Q: The target is the CRISPR type III-B/RAMP module-associated protein Cmr5, with this sequence: MLRSLEQERAKYAWECIQEVKEEGEELQKNYNSYVKKAPTLIQTNGLPNALAFYYNRRKREKAYELLYKHIADWNQVKRIRGDKEFLLWIVEDASSMDVFQVTGEVIALLNWMKRFAEAELKGEET

The binder is an 87-residue minibinder that starts as: DDDDEDEEELEFYLDFLKASQAILSYLQILLKYANDEEENADGEDLAAIRAKKKRIRSKIQSTQQQIQKYKQKIQALKALMALKASQ

Backbone model:
Amino acid sequence: MLRSLEQERAKYAWECIQEVKEEGEELQKNYNSYVKKAPTLIQTNGLPNALAFYYNRRKREKAYELLYKHIADWNQVKRIRGDKEFLLWIVEDASSMDVFQVTGEVIALLNWMKRFAEAELKGEET
Amino acid sequence: DDDDEDEEELEFYLDFLKASQAILSYLQILLKYANDEEENADGEDLAAIRAKKKRIRSKIQSTQQQIQKYKQKIQALKALMALKASQ
Repeated sequence: MLRSLEQERAKYAWECIQEVKEEGEELQKNYNSYVKKAPTLIQTNGLPNALAFYYNRRKREKAYELLYKHIADWNQVKRIRGDKEFLLWIVEDASSMDVFQVTGEVIALLNWMKRFAEAELKGEET
Repeated sequence: DDDDEDEEELEFYLDFLKASQAILSYLQILLKYANDEEENADGEDLAAIRAKKKRIRSKIQSTQQQIQKYKQKIQALKALMALKASQ
């Protein structure tokens, strides 16, 4: 079967959200909130700072760990970055052009992920 | 209400400051290693090492600027919160 890049992006985003859906409701609510804010957070603060923020919070909240993992494991990010750990690559190797390209790939993915998270995951409800 | 939102915003910027400071600390370690590499390199490798040092220093400078930006936002927010508390 032939797939466009957009179809691959949507498929991977769906798989990420289904992984989160197998977690408890509190993790789902947190991930949903974080993924919805992520495009703006990256645009306002830059990808390196956003990744460091997620990475630093990963031990306290599994939702941040999963969000970081899902972003880092995206094939279009790995195509640009290679085998190095994402934040390490950003800090040690990435040129400004590399960061610009990777940011575009990450934002495109996150737009699909937040759509599926809104549809599939528990949110803040009263 | 507004006080709870201000406190959450403050915690948010404090964590971003912490993240930026961690990046800066690591870059300073990388520069130290690059200086050691330069000392031990022969002449043919020196140009590559010096280019790497230049890139590390550029990243340090931009990270320091980001840290100052967050510090300024934190100070502004604290001043606003203090003003609200005096009402």

Where do the two meet?

A: On a mostly helical face of the target. The binder's first helix lays Phe12, Asp15, Phe16 and Ala19 along a stretch running from target Leu41 to Arg60, while its Ile23, Tyr26, Leu27 and Leu30 gather around target Val91 and Glu92. The second helix contributes Lys59 and Tyr70. All structures and changes in binding here are predictions, not measurements. Each trial is compared with the reference, the best design up to that point.

Q: The first mutation is Y26K. Binder Tyr26 rests against target Leu88, Val91 and Glu92, and hydrogen-bonds to Glu92. What does lysine do?

A: Predicted binding is essentially unchanged, and the reference stays. Lys26 still lies against Val91 and Glu92 and forms a salt bridge with the glutamate, but loses Leu88. The charge pairing may roughly offset the loss of the ring.

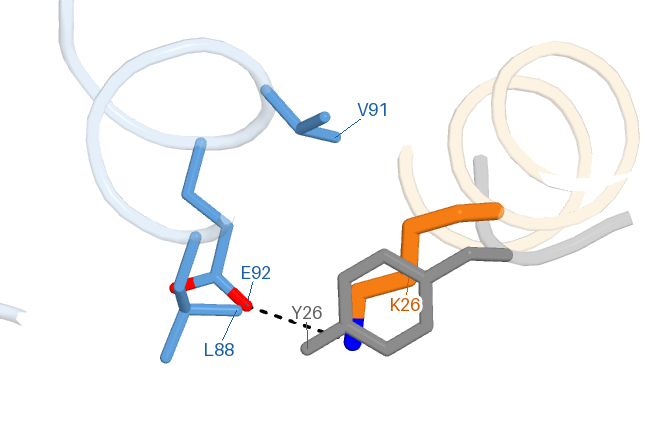
Y26K beside target Leu88, Val91 and Glu92, with the old side chain in gray, the new one in orange and target residues in blue. Throughout, dashed lines are the polar contacts of just the one model drawn; the discussion ignores those that don't recur across predictions.

Q: Binder Lys59 hydrogen-bonds to the backbone of target Ile90 and Ala94 and leans on Val91. What about K59E?

A: The variant is predicted to bind worse, and has no reliable placement on the target. Lysine can donate hydrogen bonds to backbone carbonyls, whereas glutamate would probably be repelled by them.

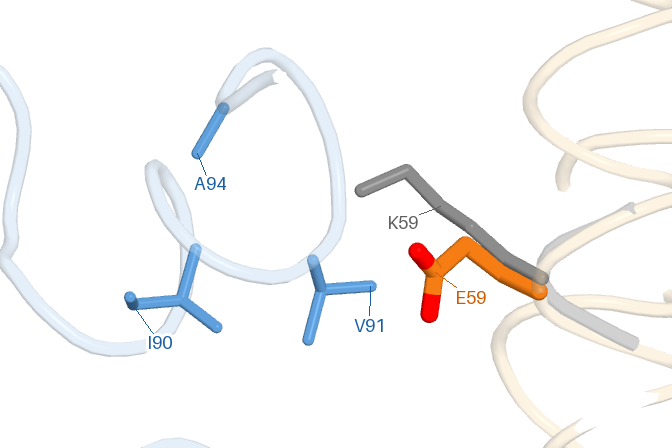
K59E, laid onto the earlier design's pose, with target Ile90, Val91 and Ala94.

Q: S20H and A22N come together. Binder Ser20 grazes target Asn49, and Ala22 has no lasting contact. How does the pair fare?

A: It is predicted to impair binding, and how this variant docks is uncertain. Histidine may be too bulky beside Asn49, and asparagine is less favorable in a helix than alanine, but either mutation could be responsible.

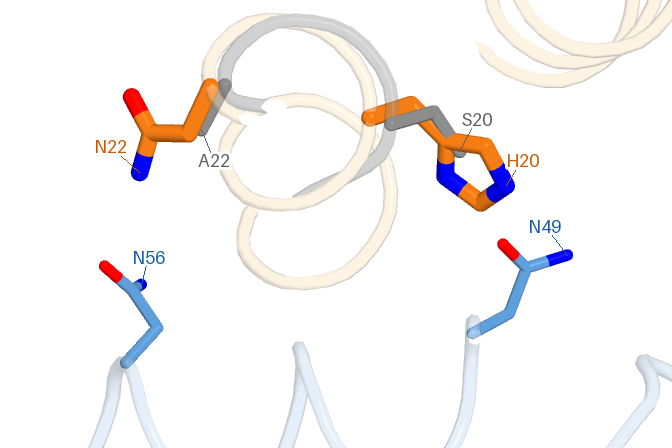
S20H and A22N with target Asn49 and Asn56.

Q: And D15W with Y26R? Binder Asp15 lies on target Phe53 and Arg57 and forms salt bridges with Arg57 and Arg60. Tyr26 sits by Leu88, Val91 and Glu92.

A: This is a poorer predicted binder, with no dependable pose. Tryptophan cannot supply the negative charge that suits the arginines. Since lysine is tolerated at 26, position 15 is the likelier cause, though arginine is not tested alone.

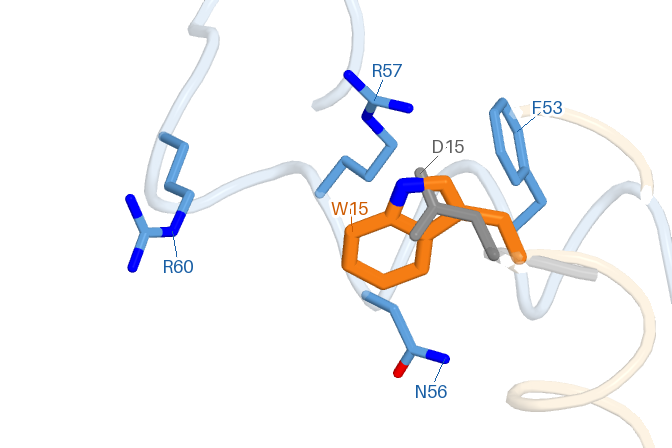
D15W with target Phe53, Asn56, Arg57 and Arg60.

Q: What happens with A22L and Y70I? Binder Ala22 makes no steady contact, while Tyr70 presses against target Asn45 and hydrogen-bonds to it.

A: Predicted binding is reduced, and the new contacts cannot be read with confidence. Isoleucine lacks tyrosine's reach and hydroxyl, so losing Asn45 is a plausible cause. Leu22 may also play a part.

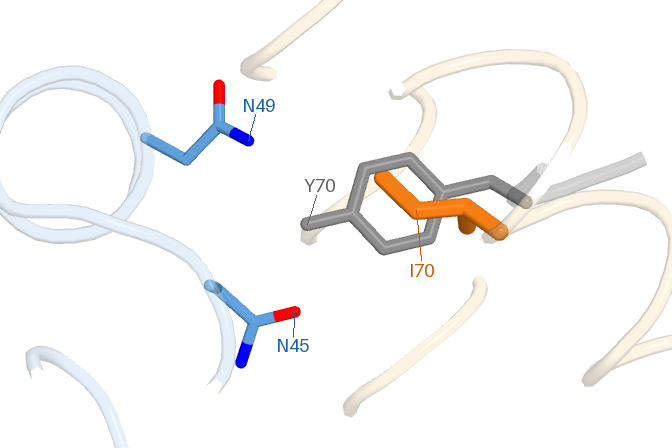
Y70I with target Asn45 and Asn49.

Q: Binder Ala19 sits against target Ala52. What does A19L give?

A: A design predicted to bind worse, without a settled position on the target. Alanine facing alanine suggests the helices approach closely here, and leucine probably pushes them apart.

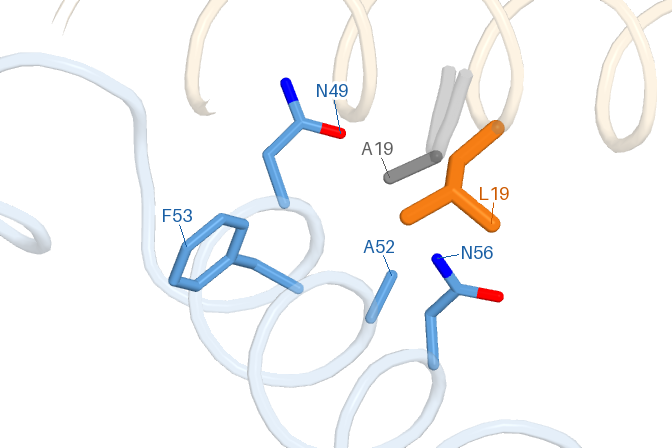
A19L with target Asn49, Ala52, Phe53 and Asn56.

Q: Thr63, in the binder's second helix, has no consistent contact with the target. What about T63S?

A: It is predicted to improve binding, and the variant becomes the reference. Ser63 makes no steady contact either, so the contacts do not explain the gain.

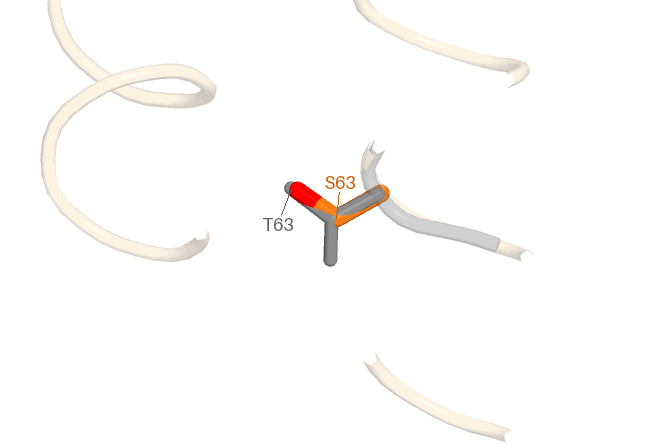
T63S, with no target residue close enough to be drawn.

Q: Binder Phe16 nestles among target Leu41, Asn45, Asn49, Ala50 and Phe53. How does F16I compare?

A: It is a poorer predicted binder, and its placement is unreliable. Isoleucine is hydrophobic too, but it is shorter and branches near the backbone, so it probably cannot fill the space that the flat ring occupies.

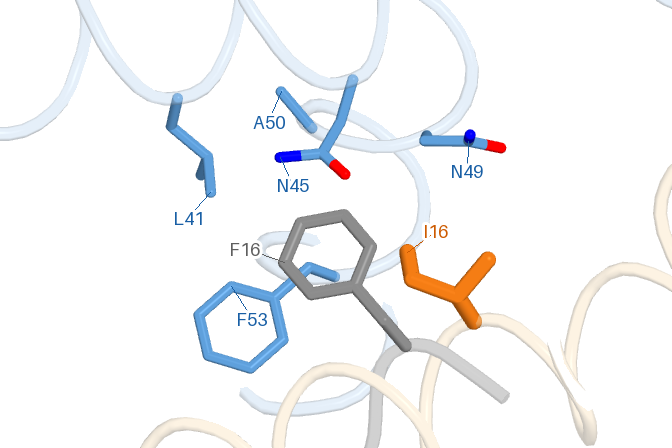
F16I with target Leu41, Asn45, Asn49, Ala50 and Phe53.

Q: Now F16Y is paired with K69A. Binder Phe16 occupies that same pocket, and Lys69 hydrogen-bonds to the backbone of target Thr44. What follows?

A: Predicted binding is reduced, with no clear docking arrangement. The pocket may lack room for a hydroxyl, or removing the lysine's hydrogen bond may be costly. This trial cannot separate the two.

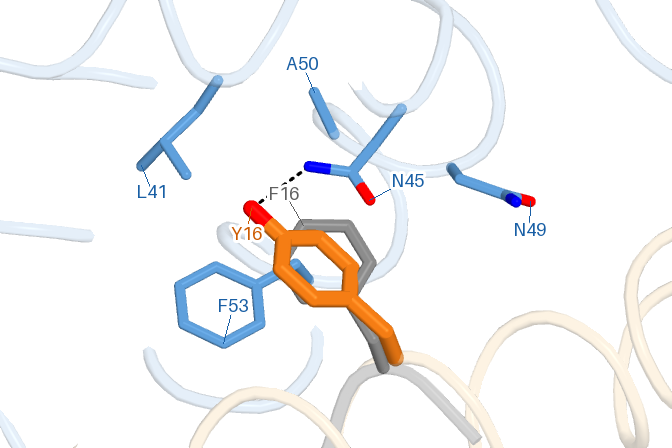
F16Y with target Leu41, Asn45, Asn49, Ala50 and Phe53.

Q: Next come F12M and S62Q. Binder Phe12 touches target Leu41 and Phe53, and Ser62 holds no stable contact. What is the result?

A: The variant is predicted to bind better, so both mutations enter the reference. Met12 keeps Phe53 but gives up Leu41, and Gln62 just brushes target Ser96. Binder Ile23 also loses target Ala52. These contacts offer no obvious explanation, and neither mutation can be credited alone, but position 12 evidently can do without a ring.

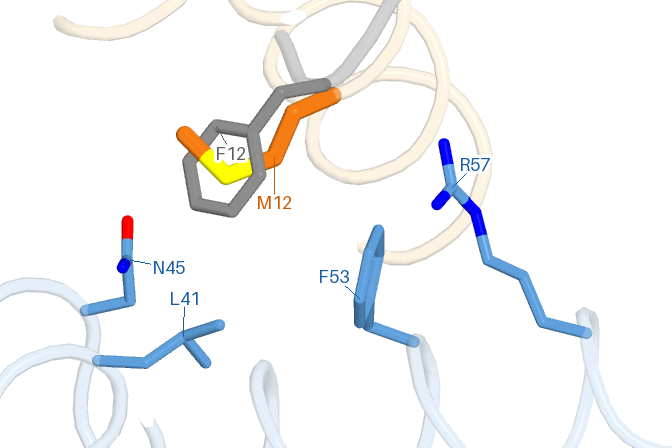
F12M with target Leu41, Asn45, Phe53 and Arg57.

Q: What about A19E with Q62H? Binder Ala19 faces target Ala52, and Gln62 has that light touch on Ser96.

A: The pair is predicted to impair binding severely, leaving no trustworthy pose. Glutamate would bring both bulk and charge into a tight, nonpolar spot. That fits the leucine result at 19, although His62 may contribute.

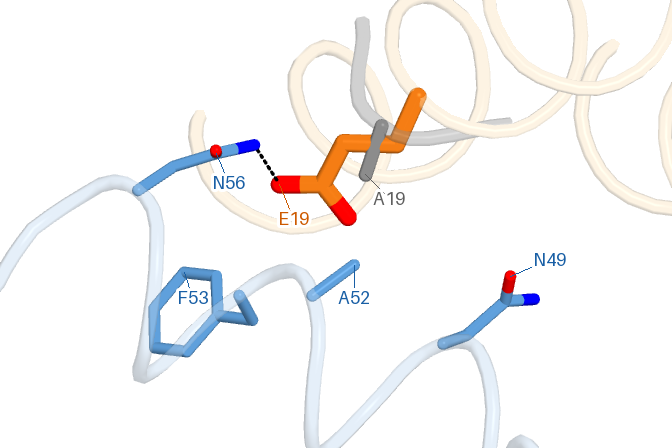
A19E with target Asn49, Ala52, Phe53 and Asn56.

Q: Binder Gln66 only skims target Asn45 and Asn49. What does Q66T do?

A: It makes a much poorer predicted binder. Thr66 retains a faint contact with Asn49 alone, and binder Tyr70 no longer packs against target Asn45. The longer glutamine may help seat the neighboring tyrosine, which would make it more important than its own contacts suggest.

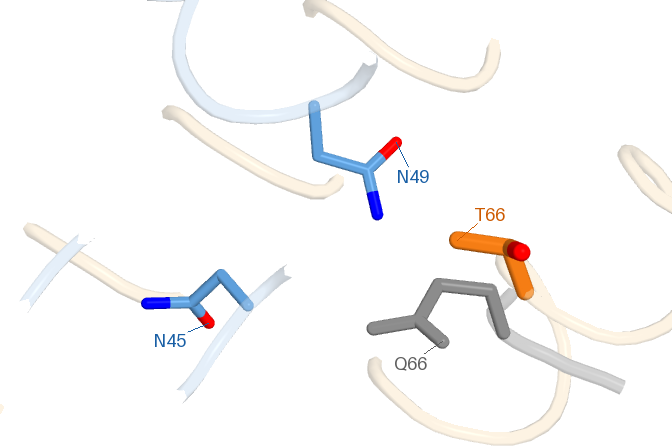
Q66T with target Asn45 and Asn49.

Q: E11S and I23L are made together. Binder Glu11 forms a salt bridge with target Arg60, and Ile23 rests on Val91. How do they do?

A: Predicted binding is improved, and both are carried forward. Ser11 hydrogen-bonds to target Arg57, which also gains a salt bridge from binder Glu8. Leu23 lies against target Ala52 and Leu87, while binder Lys59 stops packing on Val91. Leucine's shape may fit better between the target's helices, or the new pairing around Arg57 may help; the shares are unknown.

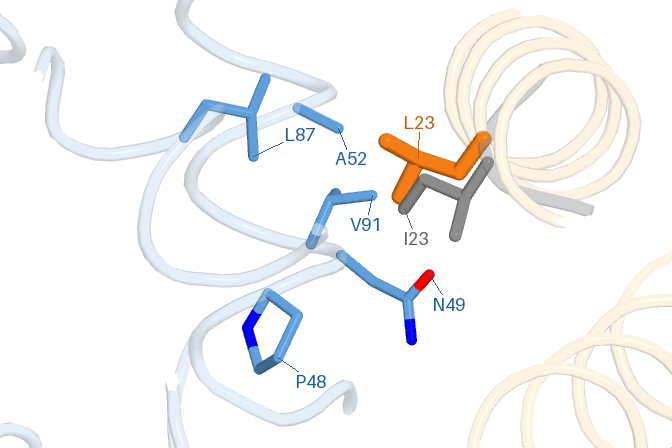
I23L with target Pro48, Asn49, Ala52, Leu87 and Val91.

Q: Neither binder Ala22 nor binder Ile49 is in steady contact with the target. What comes of A22Q with I49V?

A: A better predicted binder, which takes over as the reference. Gln22 hydrogen-bonds to target Asn56, while Val49 still has no regular contact. The new bond is the likelier reason, though it is not isolated. Glutamine offers more reach than the asparagine tried at 22 and an amide that leucine lacks, but both of those came with other mutations.

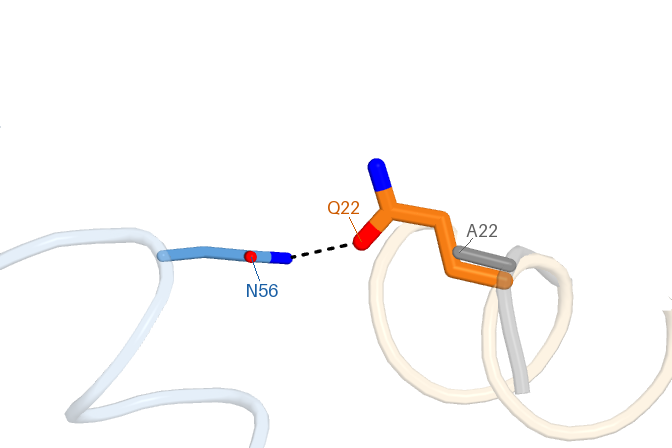
A22Q with target Asn56.

Q: F16I is tried on this reference, where binder Phe16 still sits among target Leu41, Asn45, Asn49, Ala50 and Phe53. What happens here?

A: It is predicted to bind far worse, again without a convincing pose. The changes elsewhere apparently do not make up for losing the ring.

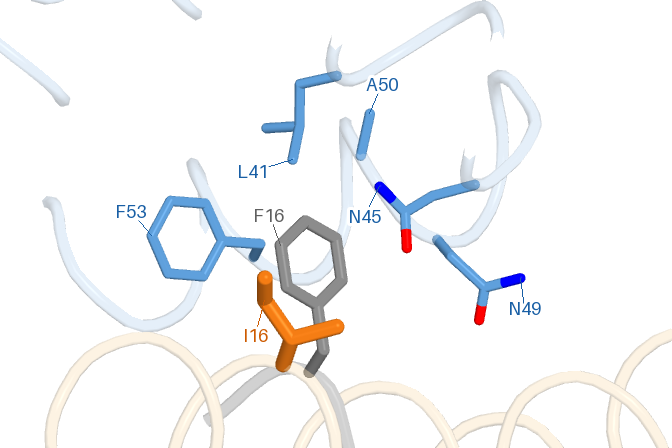
F16I with target Leu41, Asn45, Asn49, Ala50 and Phe53.

Q: And D15Y with Q66H? Binder Asp15 touches target Phe53 and pairs with Arg57 and Arg60, while Gln66 lightly contacts Asn45 and Asn49.

A: Predicted binding is greatly reduced, and the placement is uncertain. Tyrosine cannot form the salt bridges, and position 66 is already sensitive to threonine, so either mutation or both could account for it.

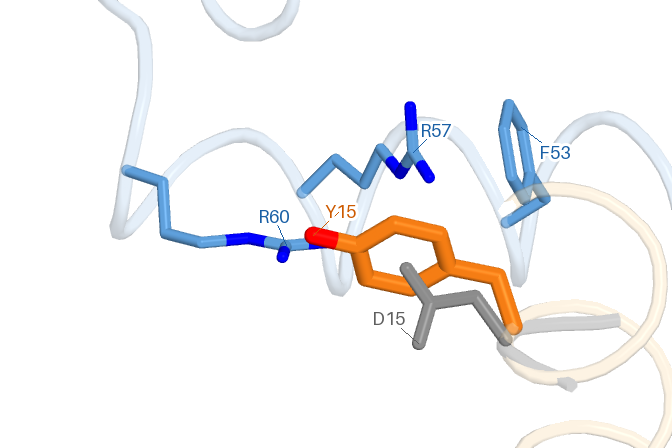
D15Y, laid onto the earlier design's pose, with target Phe53, Arg57 and Arg60.

Q: Ala76, in the binder's second helix, has no persistent target contact. What about A76I?

A: Predicted binding is about the same, so the mutation is not kept. Ile76 makes no steady contact either, and the extra bulk probably falls outside the interface.

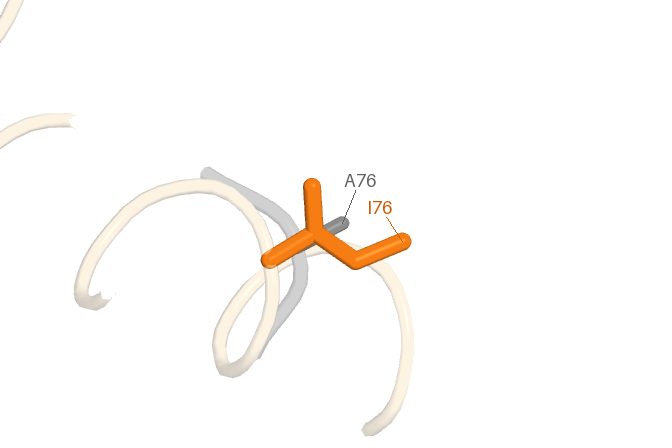
A76I, with no target residue close enough to be drawn.

Q: Which design is best overall?

A: The one carrying E11S, F12M, A22Q, I23L, I49V, S62Q and T63S. It is predicted to bind far better than the start, and its interface is modelled with confidence. Its sequence is: DDDDEDEEELSMYLDFLKASQQLLSYLQILLKYANDEEENADGEDLAAVRAKKKRIRSKIQQSQQQIQKYKQKIQALKALMALKASQ

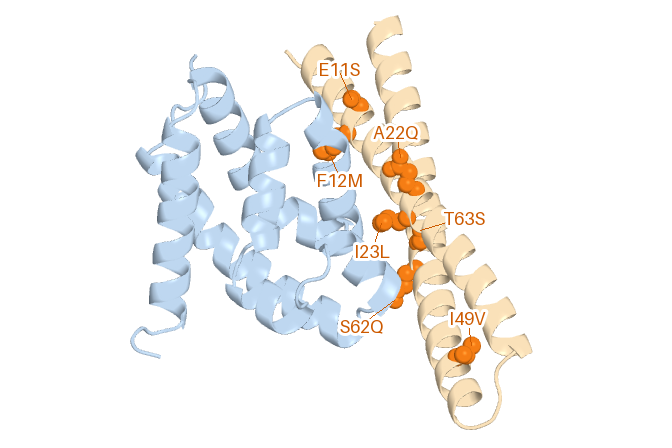
The final complex, with the target in pale blue, the binder in pale orange and side chains that differ from the start as orange spheres.

Q: What does this target want from a binder?

A: The predictions favor a first helix with phenylalanine at 16, filling the pocket by target Leu41 and Phe53, and a small alanine at 19 against target Ala52. Hydrophobic side chains flank them: in the best design, binder Met12 lies on target Phe53, Leu23 on Pro48 and Ala52, and Tyr26, Leu27 and Leu30 on Val91. Position 26 also accepts lysine.

Around that core, the favored design gives the target's polar groups matching partners. Binder Asp15 pairs with target Arg57 and Arg60, and Glu8 and Ser11 also engage Arg57. Binder Ser20 and Gln22 hydrogen-bond to target Asn49 and Asn56. From the second helix, Lys59 binds the target backbone at Ile90, Val91 and Ala94, and Tyr70 meets Asn45, perhaps supported by binder Gln66.

The clearest things to avoid, each predicted to impair binding alone, are isoleucine at 16, leucine at 19, glutamate at 59 and threonine at 66. Aromatic replacements for Asp15 and the loss of Tyr70 also look unfavorable, though that evidence comes only from paired mutations.